User: The target is a MucR family transcriptional regulator from Robiginitomaculaceae: MSDNTPIPSKESEALLAHVTQIASAYLSRNKVPAESIPELLTTIYDGLVLAVSDRKDTADENELVPAVPIEDSLSDDAIICLEDGLSFQSLKRHLRVKYDMTPEAYRKKWGLPLDYPMVAPNYAKRRSELAKRTGLGKHRTD

The starting design is an 81-residue minibinder: GKEEAEKMVERMKKKMKRRLKKLRKEMLKLLFLKVVMNNPEEMKSKKARMKHYKALKKALKAVMMKIFMDFVDDVDDIYLN

A model of the two together, with the target as the first chain:
């Protein structure tokens, strides 16, 4: 009995708290111009996401044969994991949980472009629409 | 069924958004206090205080949105795939 699987809600709250703890420590010792504050917090967040991912190189590549042809791995409603052939709308959690692998490591392993998507196109559209509805997204037109 | 799972996930998303907004407001107060305490001469200016406050608020909103959208991806994957 041991539940090491992260609970998404607790992880989300913890991440915001950790960003704040680090930013608080930095702002207590450093005079930061207002213009630099958004980049500071974003940099802290990005660093925490990488550190929490606990990335390690996948042992090897005895033979790098993708589970499906790379050109067949992406469709409008699905993205297929090259490690195992399973179909998802978003790969990020699957890679993290099953393979302890970041999107960057995945792209590097399989020789994918730096901008190879981690989400199916139609899911990306729905995700973007949700961000607009929350009024907290980066993309606001008015 | 799938319809019931979708309703549950929607409730989870709304609850998480509320929790993150509340936490963000608390964090904004904390960080702004640190800015003021560490920069007392500049923060004598009302204009400088407001500029820093707005920058912190914008930055925290951006970080909160990133966190929220990652949560959305997680719950969609866990409960709807």

How does it sit on the target?

Model: It uses its first and third helices. Binder L31, V63 and I67 cover a largely nonpolar surface including target L16, L27, L41 and Y45, while the binder's acidic end lies near target R93 and R127. All structures and effects on binding here are computational judgments, not measurements.

User: What does the first trial, M16E, do?

Model: Binder M16, in the first helix, rests against target S9 and S12. The mutant is predicted to bind worse, so the start remains the parent. Its pose is uncertain, but burying a charge in place of methionine may be costly.

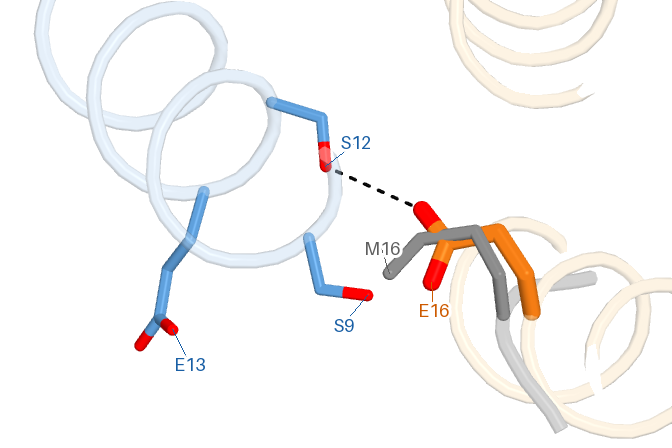
M16E is shown with the old side chain gray, the new one orange, and target S9, S12 and E13 blue. Only one of the repeated predictions is pictured each time, with dashes for its possible hydrogen bonds; only those that persist from model to model count as bonds in the text.

User: What about A59G?

Model: Binder A59, in the third helix, sits against target I37, P38 and L41. The mutant is expected to be a much stronger binder and becomes the parent. Glycine only grazes the target, but binder K58 now reaches target P38, and binder V63 reaches target T42. Although glycine usually destabilizes helices, losing the methyl group may let this one settle closer.

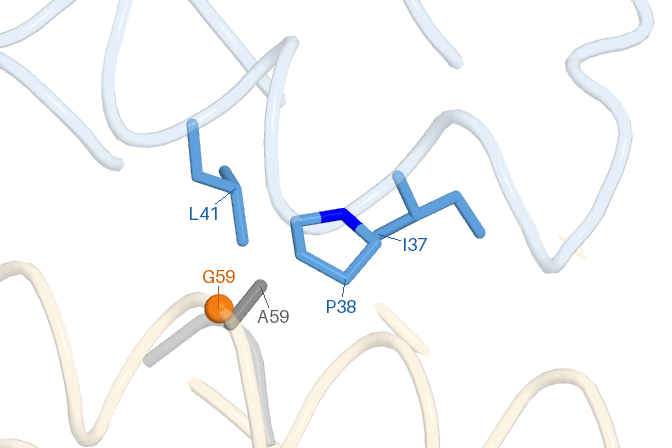
A59G is shown with target I37, P38 and L41.

User: And H52Y?

Model: Binder H52, in the third helix, hydrogen-bonds to the backbone of target V32 and touches A34. The mutation is computed to be neutral and is not kept. Tyrosine preserves the bond and adds target P33 and I37, perhaps offset by contacts lost at target L27 and K31.

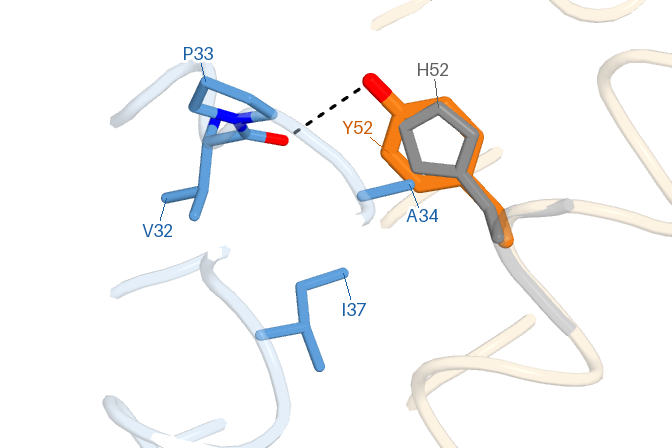
H52Y appears beside target V32, P33, A34 and I37.

User: How does D70R fare?

Model: Binder D70, further along that helix, hydrogen-bonds to target Y45 and forms a salt bridge with K92. The mutant is predicted to bind far better and becomes the parent. Arginine pairs with target E11, and binder D77 gains a bridge to target R93. These pairings probably outweigh repulsion from nearby target R96.

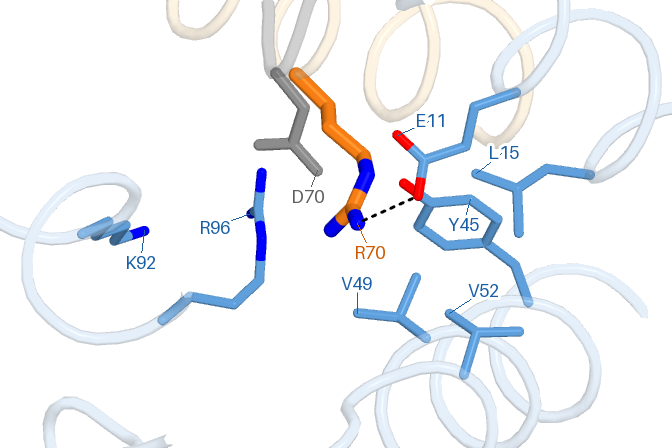
D70R is drawn among target E11, Y45, K92 and R96.

User: What happens with V72D?

Model: Binder V72 leans on target L130. Predicted binding is about the same, and the parent stays. Aspartate finds no stable partner, the pose shifts, and contacts with target T134 and L136 drop away. The contacts do not explain why this costs so little.

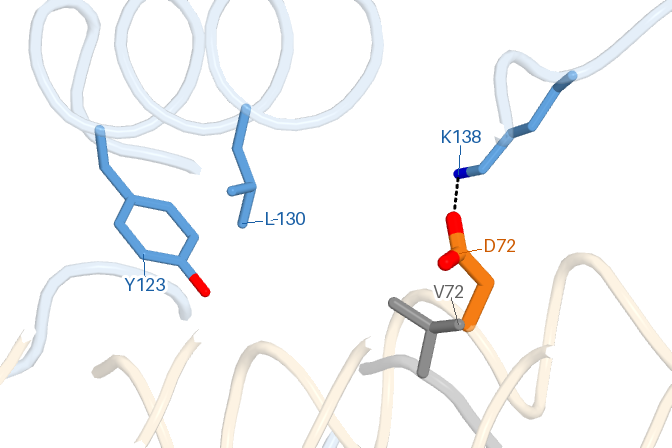
V72D is shown with target Y123, L130 and K138.

User: And K61N?

Model: Binder K61, in the third helix, touches G137 in a target loop. The mutation is computed to be neutral and is set aside. Asparagine only brushes target H139, suggesting a peripheral position.

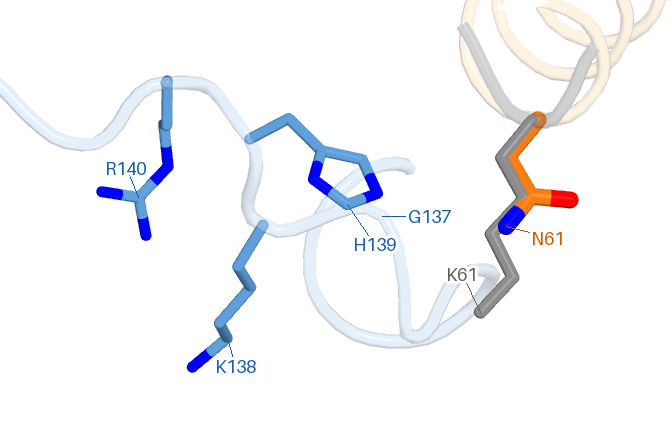
K61N appears near target G137 and H139.

User: What does D73E do?

Model: Binder D73 hydrogen-bonds to target Y123 and pairs with target R127. The mutant is expected to bind similarly, so aspartate stays. The longer glutamate loses the hydrogen bond but retains the salt bridge, which may be enough.

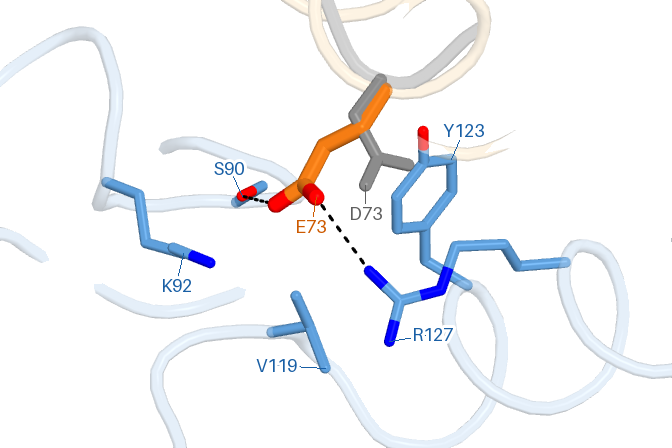
D73E is drawn with target Y123 and R127.

User: How about R70Y?

Model: Binder R70 pairs with target E11, close to target R96. This mutant is expected to be a weaker binder and is dropped. Tyrosine lies against target R96 and hydrogen-bonds to it, but apparently cannot make up for losing both the E11 pairing and the bridge from binder D77 to target R93.

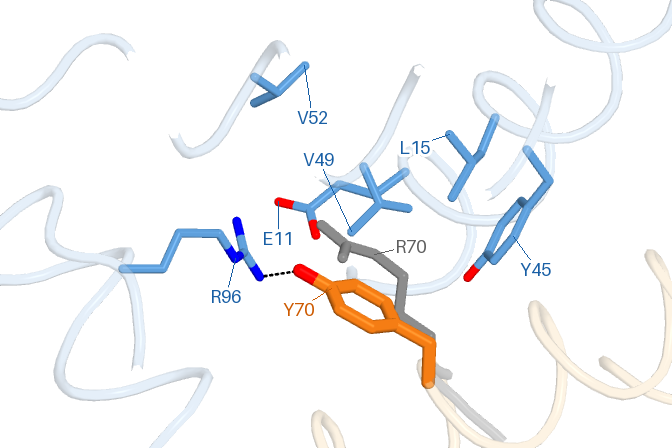
R70Y is shown among target E11, Y45 and R96.

User: And K61R?

Model: The parent's K61 contacts target G137. Predicted binding hardly changes, so lysine stays. Arginine hydrogen-bonds to the backbone of target L136, but at the interface edge such a bond may be worth little more than one to water.

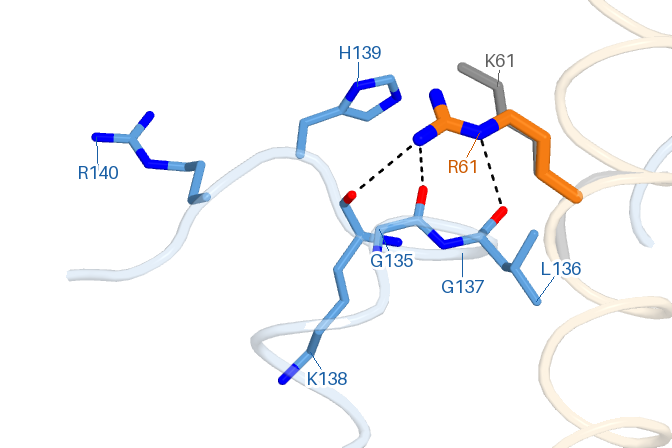
K61R appears beside target L136 and G137.

User: What comes of D76Y?

Model: Binder D76 touches and hydrogen-bonds to target Y123. The mutation is computed to be neutral and is not kept. Tyrosine makes no lasting contact, and some packing on target T134 and L136 disappears, while binder N38 gains packing on target L27. The original hydrogen bond seems dispensable.

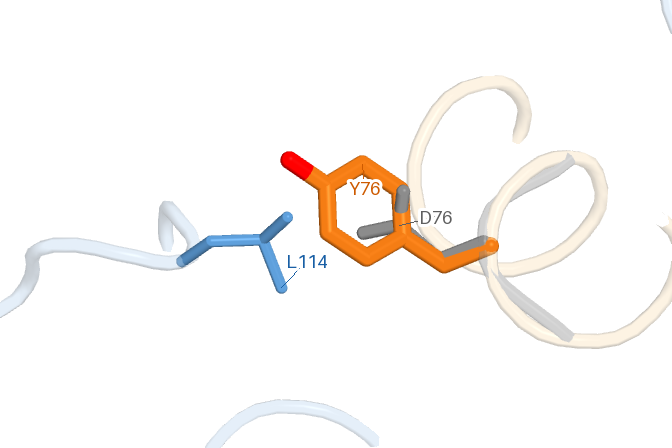
D76Y is shown near target L114, with the old binder overlaid on the new pose.

User: What about M27A/M65Y?

Model: Binder M27, in the first helix, contacts target L16 and T20, while binder M65, in the third, contacts target A131, T134 and L136. The pair is computed to be favorable and joins the parent. Alanine keeps only T20, tyrosine lies against A131, L136 and G137, and binder E10 gains a salt bridge to target R133. The ring may suit that target loop, but neither mutation is tested alone, so neither can take the credit.

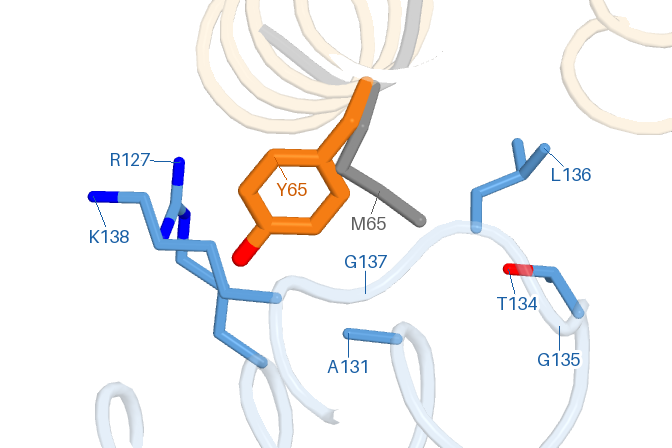
M65Y is drawn with target A131, T134, L136 and G137.

User: How does H52Y do on this parent?

Model: Here binder H52 bonds to the backbone of target V32 and touches A34 and I37. The mutant is predicted to bind about equally, and histidine stays. The larger ring keeps those contacts and adds target P33, possibly balanced by losses at target K31 and P38.

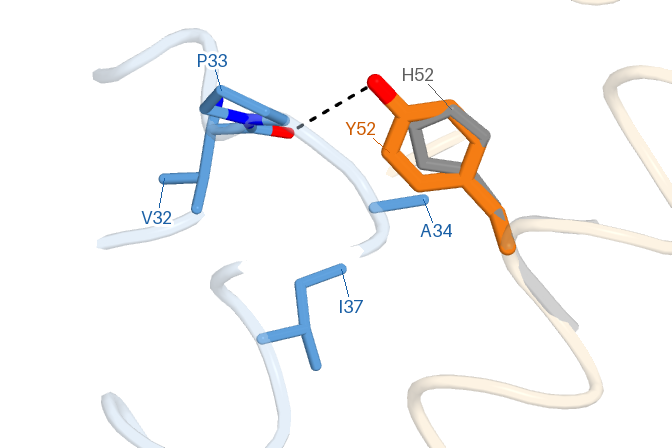
H52Y is shown with target V32, P33, A34 and I37.

User: And D77L?

Model: D77, near the binder's end, forms a salt bridge with target R93. Expected binding is much the same, so the parent holds. Leucine nestles against target F88, R93 and H94, while binder E10 loses its bridge to target R133. Nonpolar contact may substitute for charge pairing.

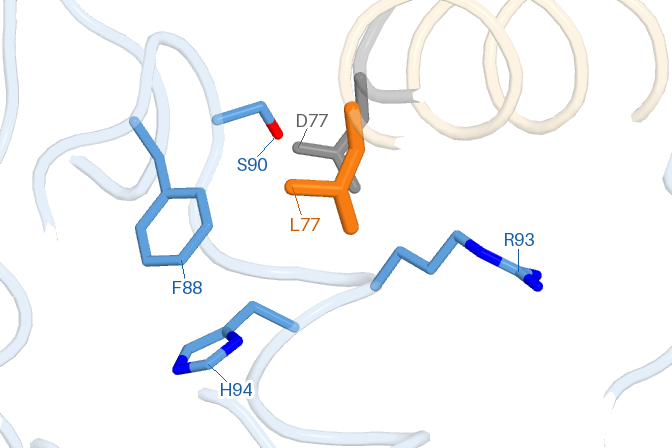
D77L appears among target F88, R93 and H94.

User: What does V35L/D77M do?

Model: Binder V35, in the first helix, touches target L27, and binder D77 pairs with target R93. Together the mutations are computed to be neutral and are not kept. Leucine skims target I37, methionine meets target R93 and H94, and binder K34 and H52 lose contacts, including the bond to target V32. Gains and losses may cancel.

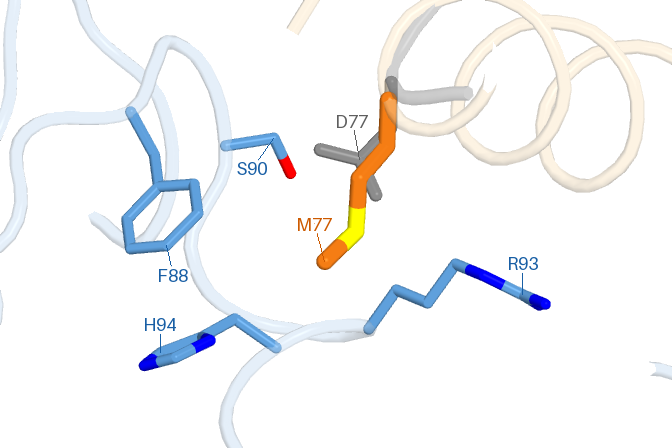
D77M is drawn with target F88, R93 and H94.

User: How about D74S?

Model: Binder D74 touches target P8 and pairs with R93, but also lies near the target's acidic E11. Predicted binding stays level, and the parent is unchanged. Serine keeps only P8, and contacts with target R133, T134 and L136 are lost elsewhere. Relief from repulsion may offset these losses.

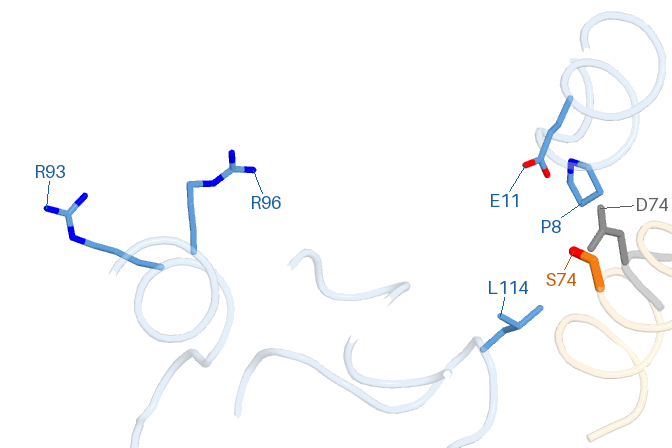
D74S is shown with target P8, E11 and R93.

User: And R70D?

Model: Binder R70 forms its salt bridge with target E11. Restoring aspartate is computed to be unfavorable, so arginine stays. Aspartate recovers its bonds to target Y45 and K92, which seem worth less than a positive charge reaching E11.

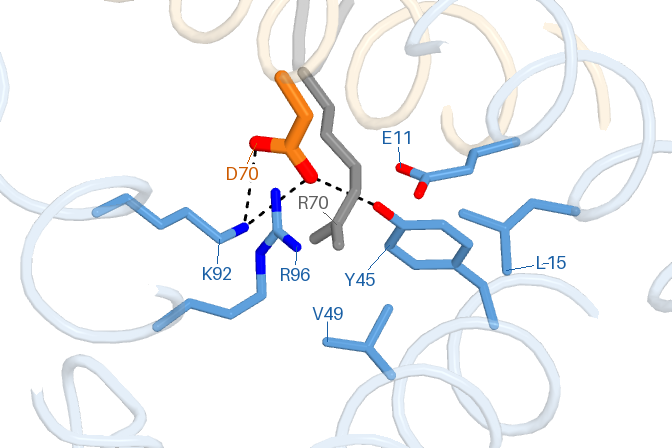
R70D appears among target E11, Y45, K92 and R96.

User: What happens with R19A?

Model: Binder R19, in the first helix, forms a salt bridge with target E13. The mutant is expected to bind about as well and is not kept. Alanine scarcely reaches E13, while binder H52 gains a bond to the backbone of target A34 and binder R70 touches target L15. The bridge may be minor, or these gains may compensate.

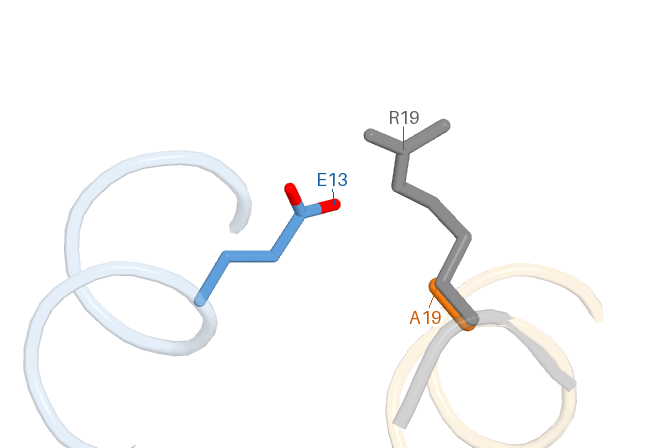
R19A is drawn beside target E13.

User: Which design ranks highest, and what does this target want?

Model: The best carries M27A/A59G/M65Y/D70R and is predicted to bind far better than the start, with a confidently modelled interface: GKEEAEKMVERMKKKMKRRLKKLRKEALKLLFLKVVMNNPEEMKSKKARMKHYKALKKGLKAVMYKIFMRFVDDVDDIYLN

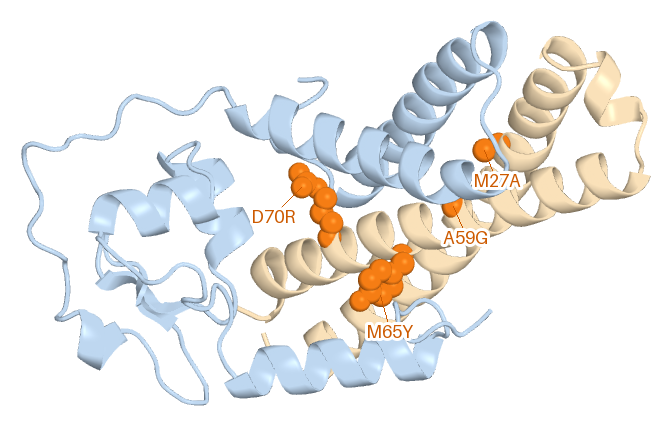
The whole complex shows the target in pale blue, the binder in pale orange, and side chains differing from the start as orange spheres.

The predictions most clearly favor glycine at binder position 59, facing target P38 and L41, and arginine at 70, reaching target E11. They also favor a small residue at binder 27 together with an aromatic one at 65. They disfavor aspartate or tyrosine at 70, and glutamate in place of binder M16.

In the model, nonpolar binder L23, L31, L60, V63 and I67 form the core of the interface, and N38 bonds to the target backbone, though no trial tests these positions. The mutations tried at binder 19, 52, 61, 72, 73, 74, 76 and 77 leave predicted binding about level, so an extra contact there is no assurance of a gain. Overall, the predictions favor a closely fitting third helix with a long, positive side chain directed at target E11.